Designing a minibinder for a CheW-like domain

The site on this CheW-like domain-containing protein from Nevskiaceae poses a problem of mixed chemistry: hydrophobic side chains on strands lie among charged groups on loops and helices. Burying the former is generally favorable, while stripping water from the latter has a cost. A helical binder of 65 residues must accommodate both.

Target sequence: MNREQIYAVLMALEGDTLLLPNAAVAEVVARDSLQPPDPGAPAWLAGYCDWNNRRVPVISFEAANGSGHNGESRRARVVVLNSFGSHLPSGLLAIVSQGYPHLVTLNRSAVKPLELRPTDRADLVLSRVRIANQEAAIPDLAALEAEIARVQSAA

Starting binder: HEETEEEREERVRARHINALANMFKVMGDEERFNNLKKDYEKMTSQELGFAVMDVFLEALEYLAQ

Backbone model:
């Protein structure tokens, strides 16, 4: 019986994939909800969205990780996440994804560790893993939350 | 003043240990982290990376129940 199977979310990015807990995903909202960032914001801060009466910061993870610019896509979504940190009042941030996040079922034994890519920021990518024929990064959502908090307090 | 390789490695290790603390907090098991913290502080960066993966998978199992 599969009582101990775990559920996770794979979130496609441009040229990468994130592995997240299903519980981290609060909601997927339309790209149209993305509002522009304040002037002078870093390139990785894609803007803000309104969710549940909150102004949630929206991140380009690729830009934050230094791996490239997130190009325009009709499939782009804004995925609102619980960061599980304590640096933002809401505990929420969002990431621009390429398409709708995909729920997967994992056996723990099917997940194998990989080394980080040479281009990864080790302070934003906790680990990389192989799941069958797919590679994914485990992001440090609390570190992203801290970076956002730092930028907001400097403004 | 450029960060040395040693300074960078220590910064990365500190982030991994903080990530572990956060994951145990998510699972409601901060006491277990406190008991393991000294062991984590003795690990290499590679060993910590594997530990982070293992604890992350445990957190997924916890959250699925």
């Amino acid at each position: 019986m599969n009582r101990e199977q775990i559920y996770a979310v794979l979130m496609a990015l441009e040229g990468d994939t994130l592995l997240l807990p299903n519980a981290a995903v609060a909601e997927v909202v339309a790209r149209d909800s993305l509002q522009p960032p304040d002037p002078g914001a870093p390139a990785w801060l894609a803007g803000y969205c309104d969710w549940n009466n909150r102004r949630v910061p929206v991140i380009s993870f690729e830009a934050a990780n230094g791996s490239g610019h997130n190009g325009e896509s009709r499939r782009a979504r804004v995925v609102v996440l619980n960061s599980f940190g304590s640096h933002l009042p809401s505990g929420l941030l969002a990431i621009v994804s390429q398409g709708y996040p995909h729920l997967v079922t994992l056996n723990r034994s099917a997940v194998k560790p990989l080394e980080l890519r040479p281009t990864d920021r080790a302070d934003l990518v906790l680990s990389r893993v192989r799941i069958a024929n797919q590679e994914a990064a485990i992001p440090d959502l609390a570190a992203l939350e801290a970076e956002i908090a730092r930028v907001q307090s400097a403004a | 003043h450029e960060e040395t390789e040693e300074e960078r490695e220590e910064r990365v290790r500190a982030r991994h240990i903080n990530a572990l603390a956060n994951m145990f907090k998510v699972m409601g098991d901060e006491e277990r982290f406190n008991n393991l913290k000294k062991d984590y502080e003795k690990m290499t960066s590679q060993e910590l990376g594997f530990a982070v993966m293992d604890v992350f998978l445990e957190a997924l199992e916890y959250l699925a129940q």

All structures and effects on binding here are computed, not measured. The binder meets the target with helices 1 and 3. Each candidate mutates the template, the best binder so far, and is compared with it.

Problem: What does E58W/E61V, in helix 3, do to the starting binder?

Solution: It is expected to reduce affinity. Binder E58 only grazes target R108, but E61 forms a salt bridge with it and rests on target I6. Losing that bridge may matter, though the candidate has no reliable pose to examine. The template stays.

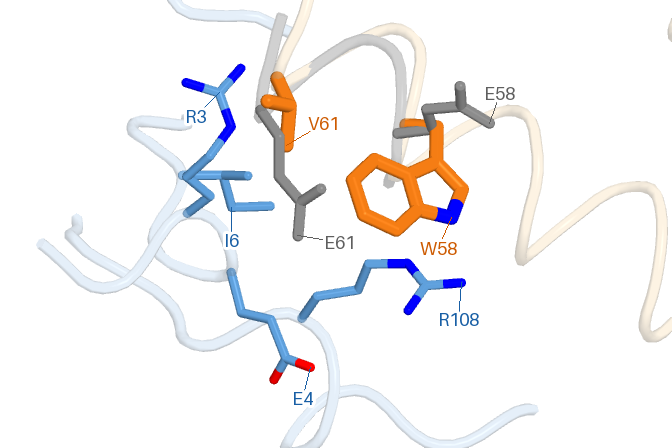
E58W/E61V near target I6 and R108, with old side chains gray, new ones orange and target residues blue. Only one of the repeated predictions is pictured each time, with dashes for its possible hydrogen bonds; a bond that most other predictions lack is treated as absent in the text.

Problem: How does F50W, in helix 3, fare?

Solution: Predicted affinity is about unchanged. Either ring lies against target P113, so the larger one apparently adds nothing. F50 remains.

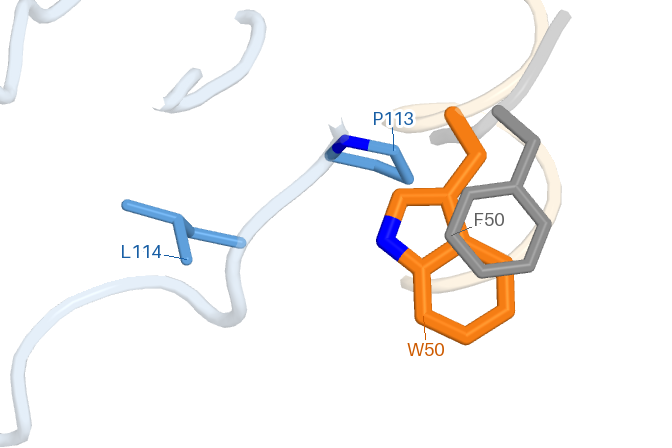
F50W beside target P113 and L114.

Problem: What about M53T, one turn along?

Solution: Little change in affinity is expected. Methionine packs against target P113 and V129; threonine keeps P113 and hydrogen-bonds to target S127, while binder V26 leaves target F84. Gain and losses may cancel, and the template stands.

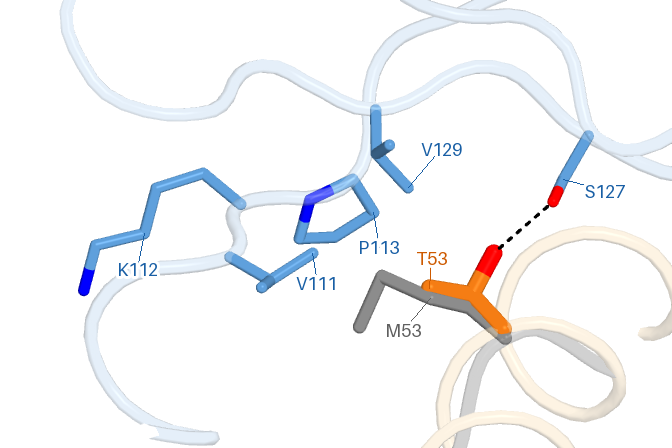
M53T among target P113, S127 and V129.

Problem: What follows from M23F in helix 1?

Solution: This mutation is expected to enhance affinity. Methionine has no lasting contact, whereas phenylalanine reaches target F84 and L126, plausibly covering hydrophobic surface with its rigid ring. The candidate becomes the template.

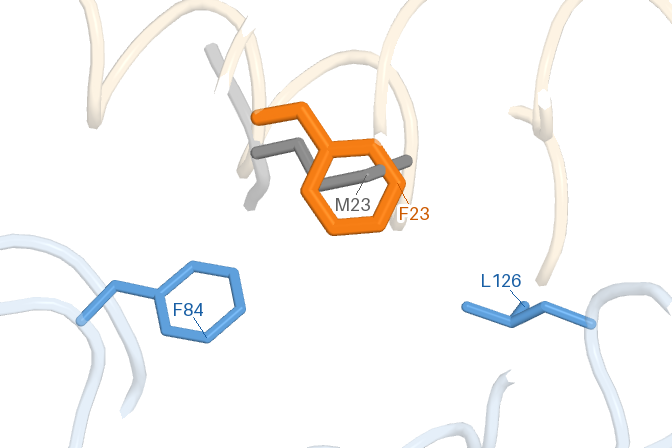
M23F with target F84 and L126.

Problem: How does the new template respond to V26Q in helix 1?

Solution: Affinity is expected to fall. Valine sits against target F84, but glutamine finds no steady partner, and binder F23 loses F84 too. Despite new contacts elsewhere, including a salt bridge from binder R15 to target D140, a polar amide seems a poor match for this ring. V26 stays.

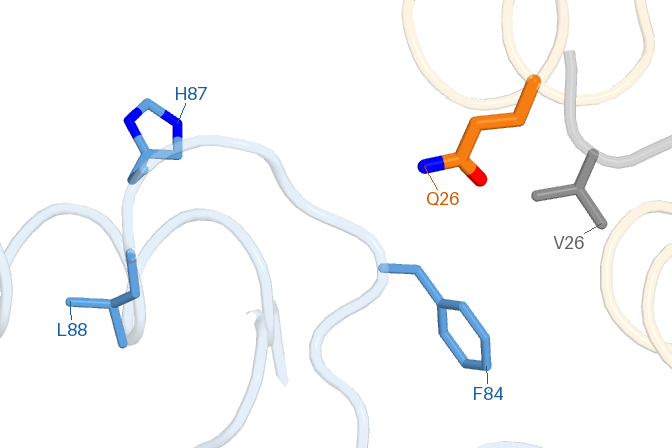
V26Q near target F84, H87 and L88.

Problem: What is the effect of R8K/N22I, both in helix 1?

Solution: A large enhancement of affinity is expected. Binder N22 merely brushes target A142, while I22 packs against target F84, which binder F23 now leaves. Binder R8 grazes target A122, and K8 has no stable contact. The new hydrophobic packing is the likelier cause, but neither mutation is tested alone. Both enter the template.

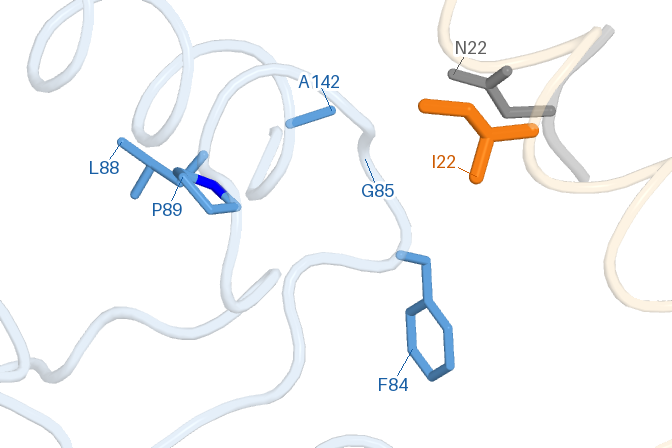
N22I near target F84, G85 and A142.

Problem: What happens with F56Y in helix 3?

Solution: The added hydroxyl is expected to reduce affinity. Phenylalanine lies against target P21 and I138. Tyrosine keeps I138 and trades P21 for target L19, hydrogen-bonding to its backbone. That bond perhaps fails to repay the cost of placing a polar group in hydrophobic surroundings. F56 is retained.

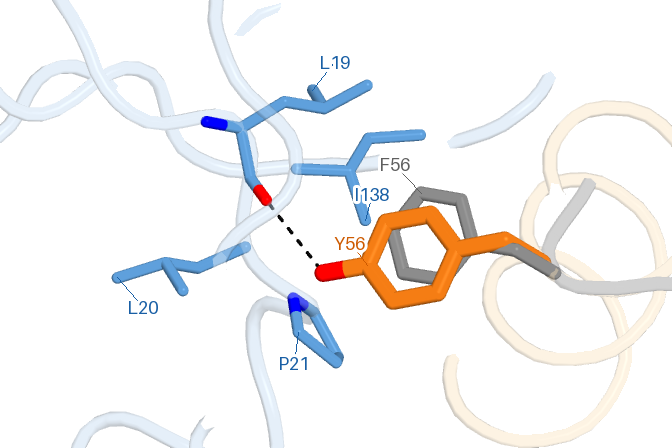
F56Y among target L19, P21 and I138.

Problem: Where does L60R/E61L, late in helix 3, lead?

Solution: Expected affinity drops sharply. In the template, binder L60 covers target I6 and P21, and binder E61 pairs with target R108. The mutations put a charge at a hydrophobic contact and remove a salt bridge. Either could be responsible, and no dependable pose emerges. Both are discarded.

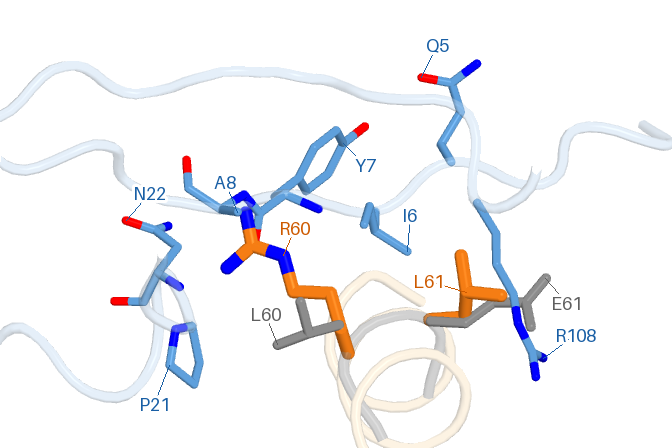
L60R/E61L laid onto the earlier design's pose, near target I6, P21 and R108.

Problem: What comes of V52I/E58D in helix 3?

Solution: The pair is expected to leave affinity much as it is. Isoleucine touches target L126 just as valine does, and aspartate turns a glancing contact with target R108 into a salt bridge. That bridge may add little because binder E61 already supplies one. Neither mutation is kept.

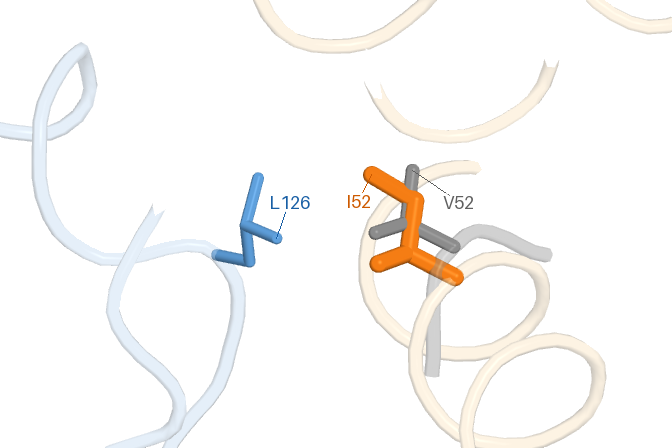
V52I beside target L126.

Problem: How about N18H/F56M, spanning helices 1 and 3?

Solution: These mutations are expected to reduce affinity greatly. Binder N18 hardly meets target A142, whereas F56 fits against target P21 and I138. Exchanging that ring for a flexible chain is the stronger suspect, but the pose is uncertain and histidine may contribute. The template holds.

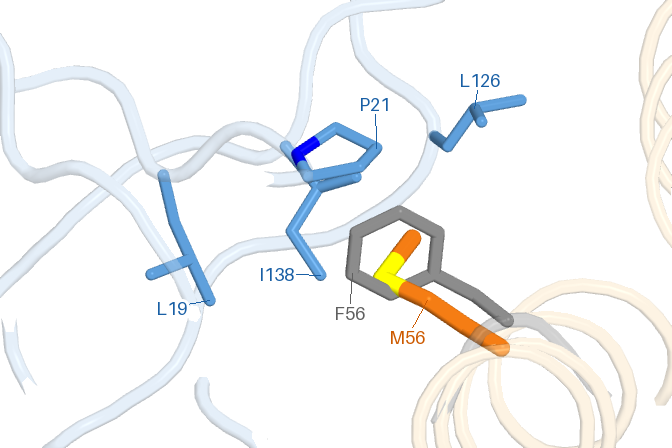
F56M laid onto the earlier design's pose, near target L19, P21 and I138.

Problem: What does V26I do in helix 1?

Solution: Enhanced affinity is expected. Both side chains contact target F84, so the partner is unchanged, but an extra carbon may cover the ring more fully. Together with V26Q, this suggests a preference for hydrophobic side chains here. I26 joins the template.

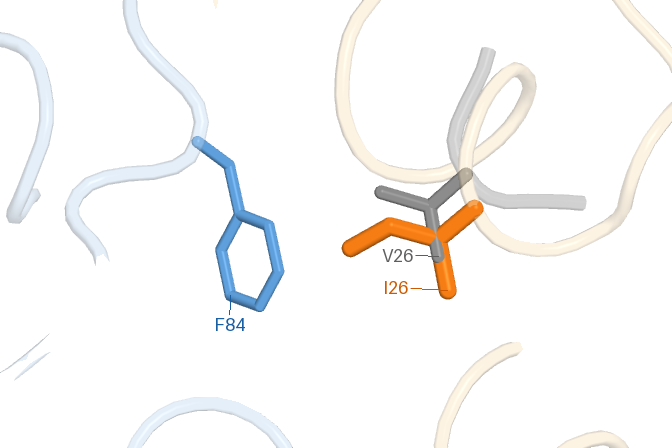
V26I beside target F84.

Problem: How does A64Q, at the end of helix 3, compare?

Solution: It is expected to lower affinity. Alanine rests on target Y7. Glutamine keeps that contact, adds target I6 and hydrogen-bonds to the backbone of target Q5 and Y7, while binder M53 loses target S127. These mostly added contacts do not explain the result. A64 stays.

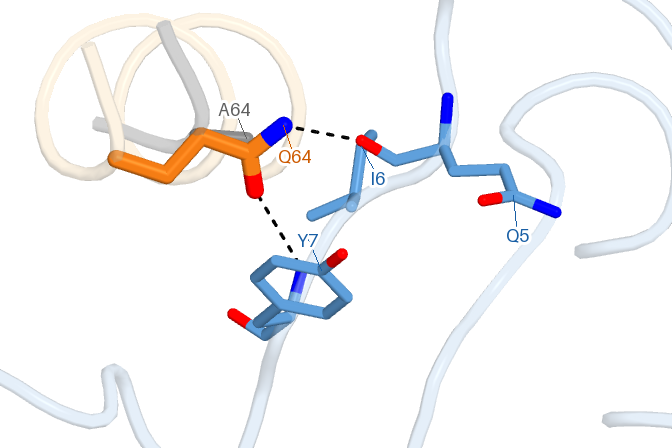
A64Q with target Q5, I6 and Y7.

Problem: What results from N34E/M53L, in helices 2 and 3?

Solution: Together they are expected to enhance affinity. Binder position 34 has no steady target contact either way, and leucine meets target P113, S127 and V129, as methionine does. Leucine may fit with less loss of flexibility, or glutamate may act through the binder's fold or charge. Both are carried forward.

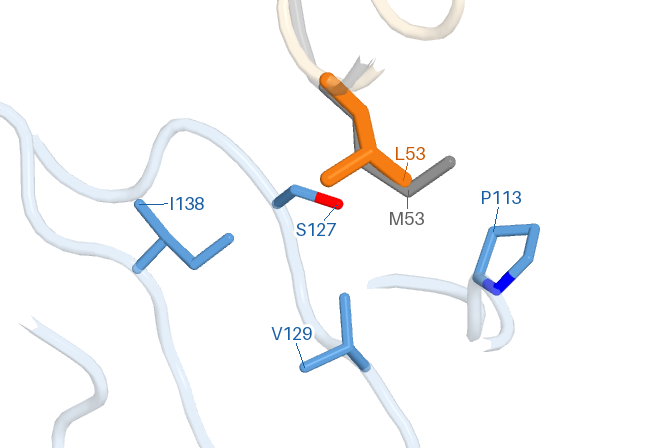
M53L among target P113, S127 and V129.

Problem: What if helix 3 takes F50A/L53F?

Solution: No appreciable shift in affinity is expected. Alanine gives up binder F50's contact with target P113. The new F53 keeps target P113 and V129 and exchanges target S127 for V111, possibly making up for the missing ring. The template is unchanged.

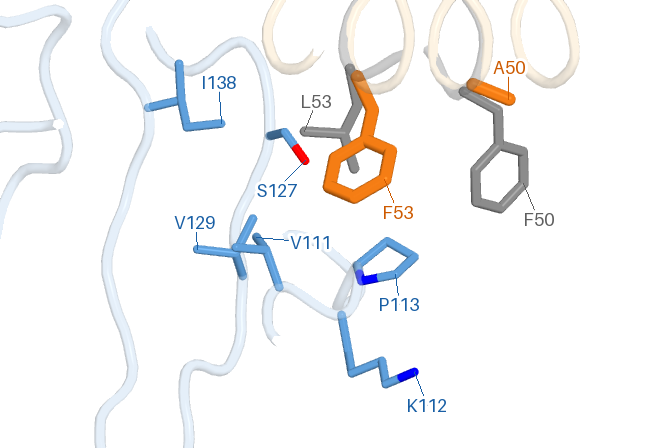
F50A/L53F near target V111, P113 and V129.

Problem: And L53K on its own?

Solution: A steep reduction in affinity is expected. Lysine loses leucine's contacts with target P113, S127 and V129, touching only target V111 as the binder adopts a different pose. A patch that tolerates neutral threonine apparently resists a positive charge. L53 stays.

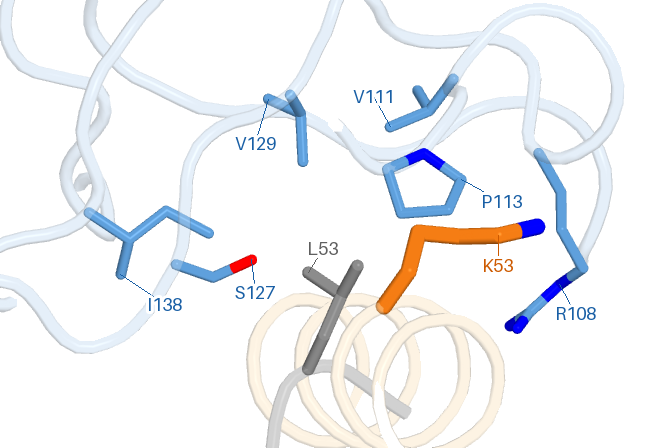
L53K near target V111, P113, S127 and V129.

Problem: How do two tyrosines, H16Y/D54Y in helices 1 and 3, fare?

Solution: They are expected to reduce affinity substantially. Binder H16 skims target A122, V125 and L126, while Y16 packs against L126. Binder position 54 keeps its backbone-mediated hydrogen bond with target R108. However, binder R15 loses its salt bridges to target D123 and E147, suggesting that added bulk disturbs helix 1's placement. Neither tyrosine can be singled out, and both are dropped.

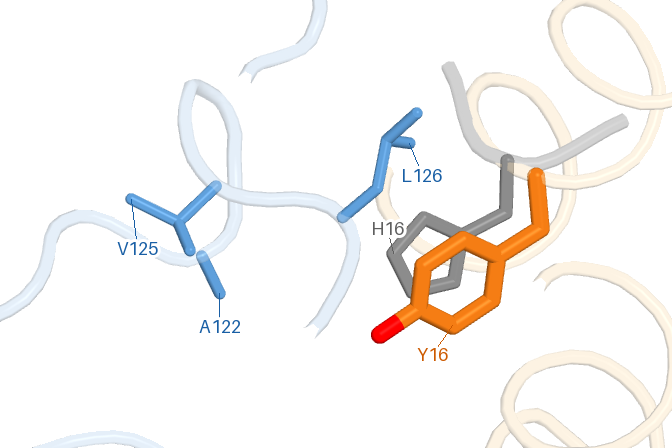
H16Y beside target A122, V125 and L126.

Problem: What is the result of L53I/E61I in helix 3?

Solution: Expected affinity is much lower. Binder I53 keeps all of leucine's partners. Binder I61 touches target R3 and I6 but loses glutamate's contact with target E4 and its salt bridge to target R108. The lost bridge is a plausible cause, though isoleucine's branching could also fit poorly at 53. The template remains.

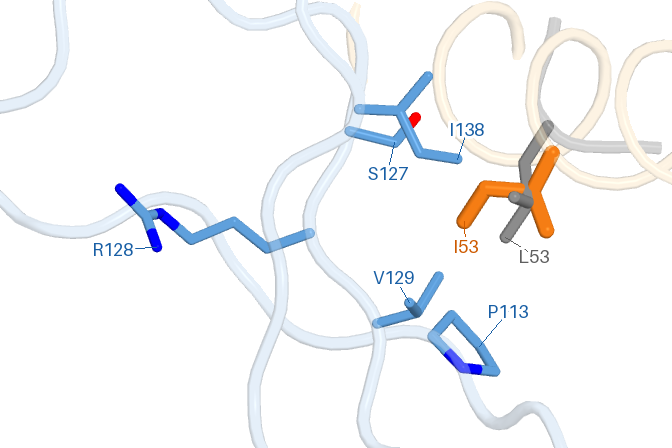
L53I among target P113, S127 and V129.

Problem: What does F50M/E61K bring to helix 3?

Solution: It is expected to reduce affinity. Methionine preserves phenylalanine's contact with target P113. Lysine keeps target I6 and hydrogen-bonds to the backbone of target R3, but puts a positive charge near target R108, where glutamate offers a negative one. Repulsion probably contributes, and the candidate is set aside.

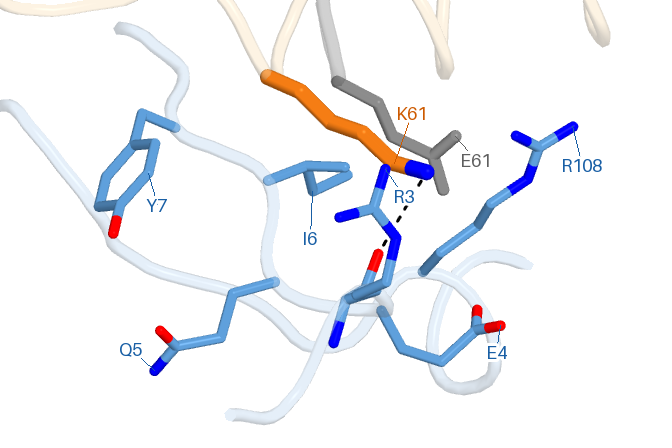
F50M/E61K, with target R3, I6 and R108.

The best design overall carries R8K/N22I/M23F/V26I/N34E/M53L. It has a confidently modelled interface and is expected to have much higher affinity than the starting binder.

Final binder: HEETEEEKEERVRARHINALAIFFKIMGDEERFENLKKDYEKMTSQELGFAVLDVFLEALEYLAQ

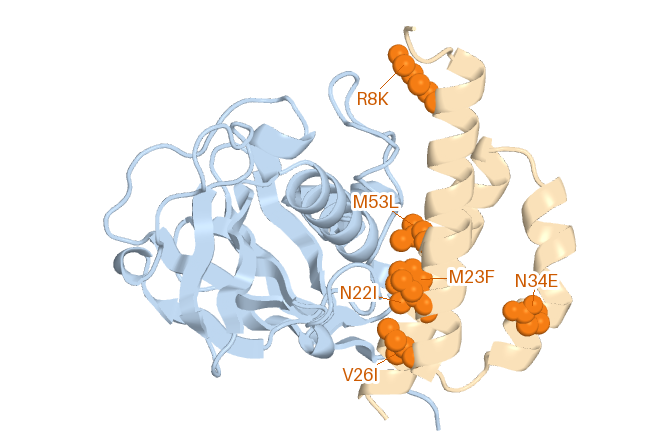
The whole final complex, with the target pale blue, the binder pale orange and side chains that differ from the start as orange spheres.

On helix 1, the predictions favor hydrophobic side chains: isoleucines at binder positions 22 and 26 against target F84, and phenylalanine at 23 against target L126. Binder R15, never mutated, pairs with target D123 and E147.

On helix 3, they favor an uncharged side chain such as leucine at binder position 53, against target P113 and V129, and phenylalanine at 56, against target P21 and I138. They also support keeping binder L60 on target I6 and P21, and binder E61 opposite target R108, although neither is mutated alone. Binder position 50 appears tolerant.

The predictions argue against glutamine at binder positions 26 and 64, lysine at 53, tyrosine at 56, and paired tyrosines at 16 and 54. In these models, an extra hydrogen bond or salt bridge is a less dependable gain than well-placed hydrophobic packing.